Interviewer: The target is peptide chain release factor subunit 1 (ERF1) from Nitrososphaerota, possibly a single domain of it: MFKQINSNSGLGVYGLNEIINYLKNNVVDTIIVTDTIGFYRIESKCNRCNDTQEKIIERTKVIQTKTKLENSPCLSCKSLDIEVSEQDMVDYLSLLGAKLGTKIEVISGVSEHGSMVSNIGNVGAILRYNPNYTK

The starting design is a 71-residue minibinder: QRRRERLDRLVEEAFERFYRAFERGGISLSEVLRLMREFVRENPGAPSSRLYVRFIRRVNEAWERRVRAAQ

The two are predicted to dock like this:
């Protein structure tokens, strides 16, 4: 028997990329993260032309990814002056959510709901409304 | 039983220090989660303690207060 993705039915979403899109559109009421979440946001910026790239990766791949980006020329202007920064996804989501009035809630990965969220990527969200019913 | 009481004491002692640092704004939400993960690595039974779940609730409440105060 399939469980509902969200106990409140119809408003629960999962998938980190989808949640970030919903959050930027200000339709997220609550972001739910497990205590074991381990993703990072990596940003590279060309200091010459200000072109930027963004990647979301697991903690274990941060060093490899930073090194690769730091050693790659800017795709637009070929400058080697590349600045790479990293940010823990929890800090990114919590700060972005704070600006938008979105709540962030940590749950234990061993709780009933937390184990379900852990199995599908350690991040969930409850939407303010279903965006597919807008006119 | 005595092992569970000992574990609860260890959880309480460590997490109170983490909480005070977090509540004061000295560490970020991700940093308190990291400290919790490191503690669990050395104490694998910790997530089943009722004090562990209570601590998570305290962290959520402290974060909400911090966000509200900044607005």
């Amino acid at each position: 028997m399939f469980k509902q993705i969200n106990s409140n039915s119809g408003l629960g979403v999962y998938g980190l990329n989808e949640i970030i899109n919903y959050l930027k559109n200000n339709v997220v009421d609550t972001i739910i993260v497990t205590d074991t979440i381990g993703f990072y946001r990596i940003e590279s910026k060309c200091n010459r032309c200000n072109d930027t790239q963004e990647k979301i990766i697991e903690r274990t791949k941060v060093i490899q990814t930073k090194t690769k980006l730091e050693n790659s020329p800017c795709l637009s202007c070929k400058s080697l002056d590349i600045e790479v920064s990293e940010q823990d996804m929890v800090d990114y989501l919590s700060l972005l959510g704070a600006k938008l009035g979105t709540k962030i809630e940590v749950i234990s990965g061993v709780s009933e709901h937390g184990s379900m969220v852990s199995n599908i990527g350690n991040v969930g969200a409850i939407l303010r409304y279903n965006p597919n019913y807008t006119k | 039983q005595r092992r569970r009481e000992r574990l609860d004491r260890l959880v309480e002692e460590a997490f109170e220090r983490f909480y005070r640092a977090f509540e004061r704004g000295g560490i970020s939400l991700s940093e308190v989660l990291r400290l919790m993960r490191e503690f669990v690595r050395e104490n694998p039974g910790a997530p089943s303690s009722r004090l562990y779940v209570r601590f998570i609730r305290r962290v959520n409440e402290a974060w909400e207060r911090r966000v509200r105060a900044a607005q």

How does it sit?

Designer: Every structure and binding effect here is inferred by computation rather than observed. The binder uses its second and third helices. Its Leu29, Leu33, Ile56 and Trp63 cover a hydrophobic patch around target Val90, Ile104, Val106 and Ile107. Binder Ser30 hydrogen-bonds to target Asp91, and binder Asn60 to the backbone of target Val106.

Interviewer: Does the Ser28Leu/Arg37Met/Pro47Phe mutant show enhanced affinity over the start?

Designer: No, predicted affinity is greatly diminished. Originally, binder Ser28 grazes target Asp91, Arg37 rests on target Thr36, and Pro47 meets target Val110. Methionine removes a positive charge near target Arg59, yet with these three hydrophobic replacements the binder cannot be placed reliably. The start remains the working design.

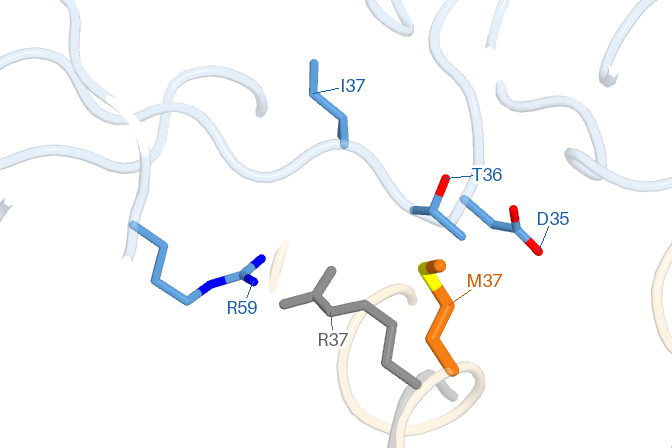
Arg37Met overlaid on the earlier pose near target Thr36 and Arg59, with the old side chain gray, the new one orange and target residues blue. Throughout, dashed lines are the polar contacts of just the one model drawn; the discussion ignores those that don't recur across predictions.

Interviewer: Characterise the binding outcome of Leu33Tyr/Asn60Ile/Glu64Phe.

Designer: Severely impaired binding is predicted, with no dependable pose. Binder Leu33 fits against target Val90 and Val106, where tyrosine may be too bulky. Isoleucine cannot reproduce Asn60's side-chain hydrogen bond to the target backbone, while binder Glu64 only brushes target Lys103. The effects can't be separated.

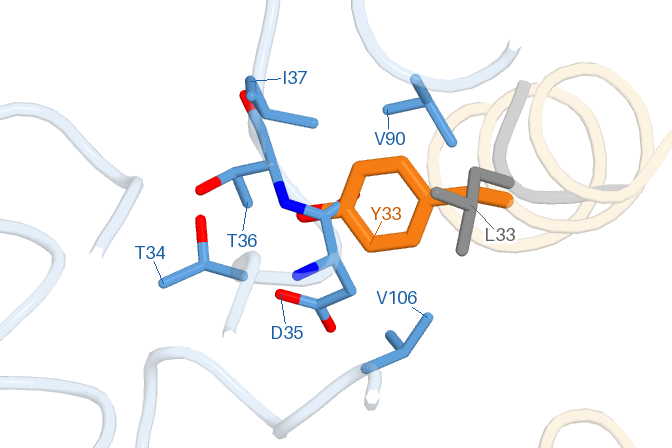
Leu33Tyr overlaid on the earlier pose among target Asp35, Val90 and Val106.

Interviewer: What is the net effect of Ser28Thr/Ser30Val/Arg37Glu?

Designer: A large net loss in predicted binding. Binder Ser30 lies against target Asp88 and bonds to target Asp91, so a branched, nonpolar valine may suit that acidic spot poorly. Glutamate at binder position 37 could in principle attract target Arg59, but no convincing complex emerges.

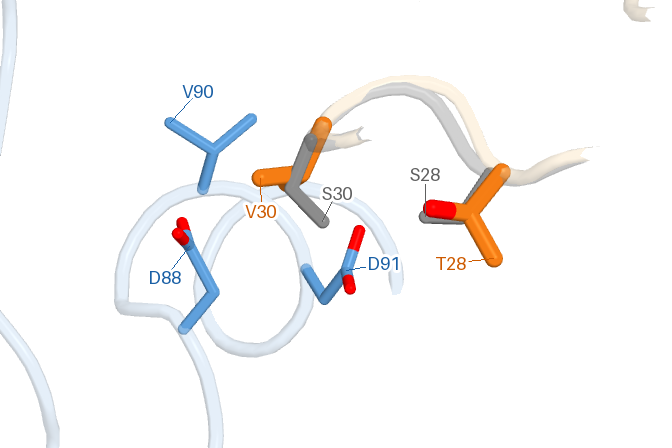
Ser30Val/Ser28Thr overlaid on the earlier pose beside target Asp88, Val90 and Asp91.

Interviewer: Would you keep Leu33Val/Asn60Asp/Glu64Gln or drop it?

Designer: Drop it; modelled binding suffers badly, and the placement becomes uncertain. Valine may fall short of the target valines that Leu33 reaches. Aspartate lacks asparagine's hydrogen-bond donor and would put a negative charge beside target Glu105. Binder position 64 has little contact to lose.

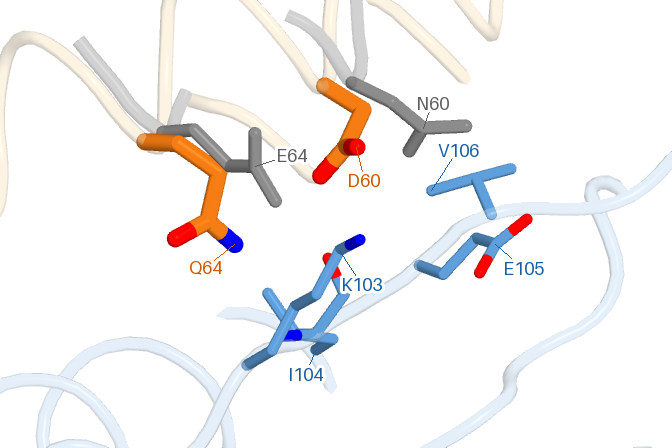
Asn60Asp/Glu64Gln overlaid on the earlier pose along target Lys103 to Val106.

Interviewer: Does Arg37Ser/Asn60Met/Trp63Thr favour binding or disfavour it?

Designer: It strongly disfavours it in the prediction, which finds no settled arrangement. Binder Trp63 spreads over target Ser94 and Ile104, a surface threonine could hardly cover. The mutant also removes the arginine touching target Thr36 and the amide bonded to target Val106, so several losses may add up.

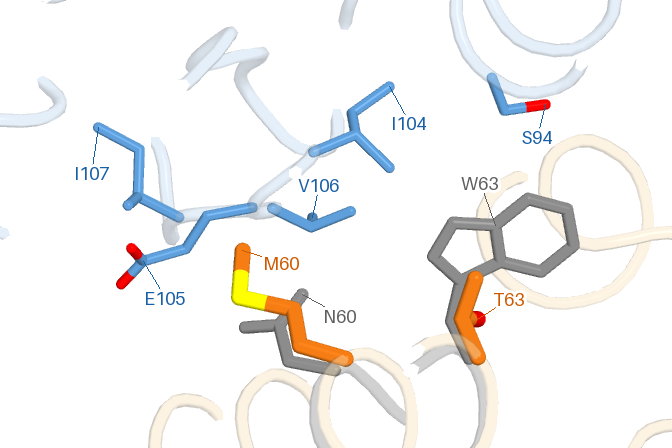
Asn60Met/Trp63Thr overlaid on the earlier pose near target Ser94, Ile104 and Val106.

Interviewer: Does Ser30Lys/Asn60Ile/Trp63Thr enhance affinity over the working design?

Designer: No, computed affinity falls sharply, and there is no trustworthy pose. Lysine might complement target Asp88 and Asp91, but it needs much more room than serine. Binder Asn60 and Trp63 are again replaced together, which probably loosens the hold on the target's strand.

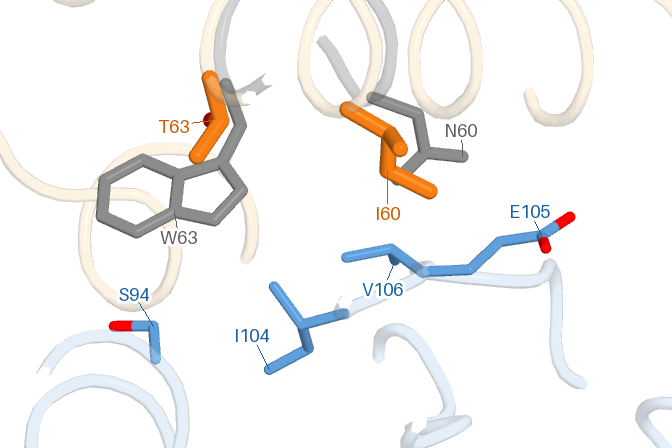
Asn60Ile/Trp63Thr overlaid on the earlier pose near target Ser94, Ile104 and Val106.

Interviewer: How would you characterise Ser28Thr/Ser30Gly/Val53Ile?

Designer: Improved binding is predicted, and this becomes the working design. Binder Thr28 packs against and hydrogen-bonds to target Asp91, which serine only skimmed. Gly30 gives up serine's side-chain contacts but keeps its backbone bond to that aspartate, and binder Leu29 adds another. Ile53 just reaches target Ser108 and Ser111, where valine had no lasting contact. Binder Tyr52 also settles against target Ser108, while Leu29 leaves target Ile104 and Pro47 leaves target Val110. Glycine may let the start of helix 2 approach the carboxylate, though no replacement is tested alone.

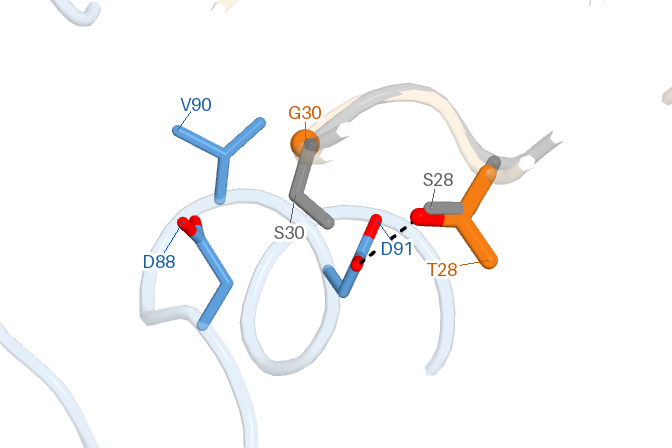
Ser30Gly/Ser28Thr beside target Asp88, Val90 and Asp91.

Interviewer: What is the net effect of adding Arg34Tyr/Trp63Phe?

Designer: A large net loss in computed binding, which the contacts don't explain. Binder Tyr34 leans on target Arg59, replacing a pairing of like charges, and Phe63 still meets target Ser94 and Ile104. Tryptophan's broader ring may matter, or arginine's charge near an acidic surface.

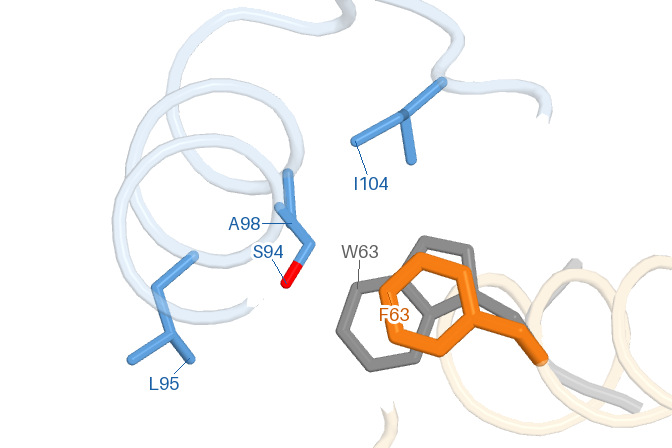
Trp63Phe near target Ser94, Leu95, Ala98 and Ile104.

Interviewer: Keep or drop Leu29His/Ile56Leu?

Designer: Drop it; predicted binding suffers heavily, with no clear docking position. Binder Leu29 sits on target Val90, a hydrophobic neighbour that probably suits polar histidine poorly. Binder Ile56 lies over target Val106 and Ile107, where even leucine's different branching could disturb the fit.

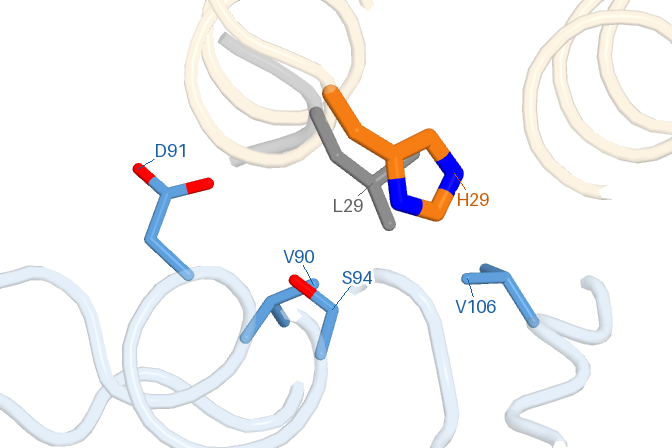
Leu29His overlaid on the earlier pose among target Val90, Asp91, Ser94 and Val106.

Interviewer: Does Phe39His/Leu51Ile/Glu64Arg favour binding?

Designer: It favours it in the model, and all three replacements carry forward. Binder Glu64 had no consistent partner, whereas Arg64 forms a salt bridge with target Glu105. Binder positions 39 and 51 make no steady contact before or after, and Arg37 slips off target Thr36. The new charge pair is the likeliest explanation, although it isn't isolated.

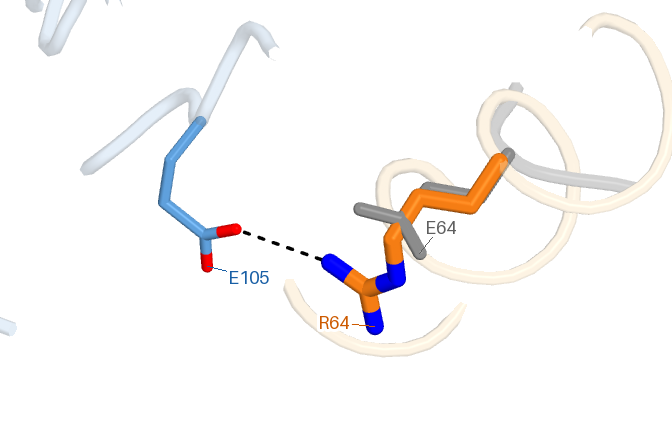
Glu64Arg beside target Glu105.

Interviewer: Does the Gly30Tyr/Glu31Met/Tyr52Ala mutant show enhanced affinity?

Designer: No, expected affinity is much diminished, and the pose is unresolved. A tyrosine ring could crowd the place where binder Gly30's backbone bonds to target Asp91. Binder Glu31 hardly reaches that aspartate, while Ala52 lacks the ring that rested on target Ser108.

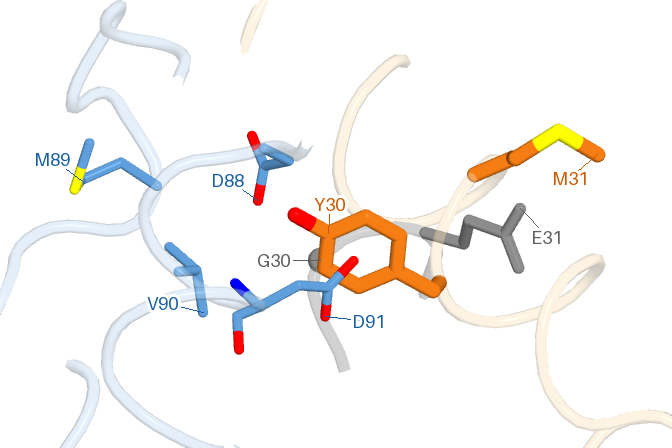
Gly30Tyr/Glu31Met overlaid on the earlier pose along target Asp88 to Asp91.

Interviewer: Characterise the outcome of Leu29Tyr/Arg37Ser/Arg64Glu.

Designer: Predicted binding is greatly impaired, without a reliable pose. Tyrosine may overfill leucine's place on target Val90. Serine is probably too short to copy Arg37's current hydrogen bond to the backbone of target Asp35. Restoring binder Glu64 removes the charge that pairs with target Glu105.

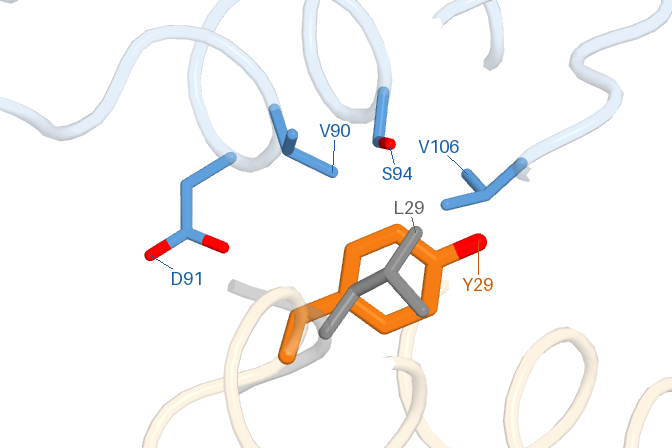
Leu29Tyr among target Val90, Asp91, Ser94 and Val106.

Interviewer: What is the net effect of Asn43His/Tyr52Gln?

Designer: A net gain in predicted binding, so both enter the working design. Binder Gln52 touches target Val110, whereas tyrosine lay on target Ser108. Binder position 43, in a loop, has no steady contact either way. Elsewhere, binder Leu29, Met36 and Arg37 gain packing against target Val106, Asp35 and Thr36 respectively, while Leu29 and Arg37 lose their hydrogen bonds to the target. That suggests a small reseating of the interface.

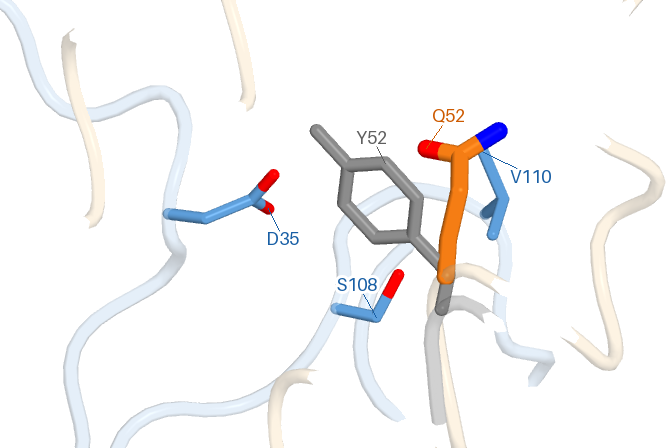
Tyr52Gln near target Asp35, Ser108 and Val110.

Interviewer: Would you keep Arg6Glu/Val11Thr/Ser49Ala?

Designer: Either way; predicted binding hardly shifts, so the working design stands. Binder positions 6 and 11 lie in helix 1, off the interface, and Ala49 touches target Val110 as serine does. Binder Arg37 regains its bond to target Asp35, perhaps offsetting the loss of Met36's contact there and of Arg34's salt bridge with target Asp88.

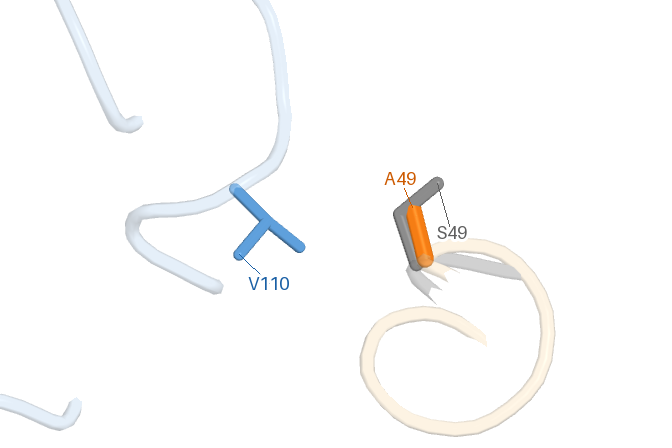
Ser49Ala beside target Val110.

Interviewer: Does Asp8Glu/Ser49Ala favour binding or disfavour it?

Designer: Neither, it seems from the prediction, and it isn't carried forward. Binder position 8 stays clear of the target, and alanine again preserves the contact with target Val110. Ser49's hydroxyl therefore looks dispensable.

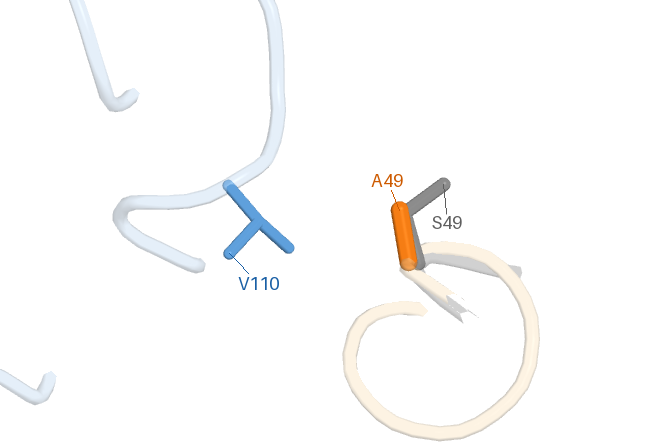
Ser49Ala against target Val110.

Interviewer: Does Arg4Asp/Gly26Glu enhance affinity?

Designer: No, computed affinity is comparable, and the working design is unchanged. Binder position 4 in helix 1 and position 26 in a loop have no lasting target contact before or after, which probably explains why they tolerate negative charge.

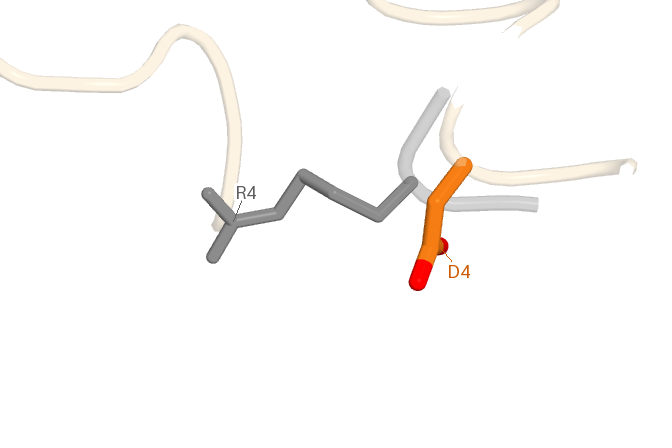
Arg4Asp, with no target residue close enough to be drawn.

Interviewer: Which design comes out best overall?

Designer: The one carrying Ser28Thr/Ser30Gly/Phe39His/Asn43His/Leu51Ile/Tyr52Gln/Val53Ile/Glu64Arg. It is predicted to bind far better than the start, with a confidently modelled interface. Its sequence is: QRRRERLDRLVEEAFERFYRAFERGGITLGEVLRLMREHVREHPGAPSSRIQIRFIRRVNEAWRRRVRAAQ

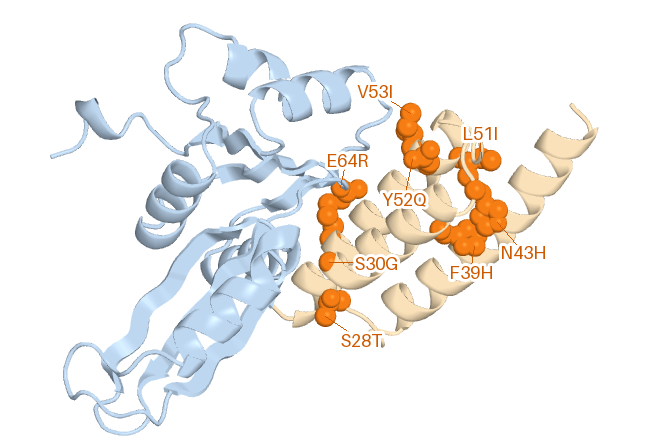
The whole final complex, with the target pale blue, the binder pale orange and side chains that differ from the start as orange spheres.

Interviewer: What does this target want from a binder?

Designer: The predictions favour a hydrophobic centre: aliphatic Leu29, Leu33 and Ile56 over target Val90, Val106 and Ile107, with Trp63's broad ring on target Ser94 and Ile104. Beside them, binder Asn60 supplies an amide for the backbone of target Val106.

Around that centre, they favour partners for the target's acids: Thr28 and the backbone of a small Gly30 for target Asp91, Arg34 for target Asp88, and Arg64 for target Glu105. Binder Met36 and Arg37 lay long side chains against target Asp35, while Gln52, Ile53 and a small residue at 49 gather around target Val110.

They disfavour mutants that put rings at binder positions 29 or 33, add bulk at 30, replace Asn60 or shrink Trp63, while the sampled changes in helix 1 matter little. Since the replacements always come in groups, each of these preferences remains an inference.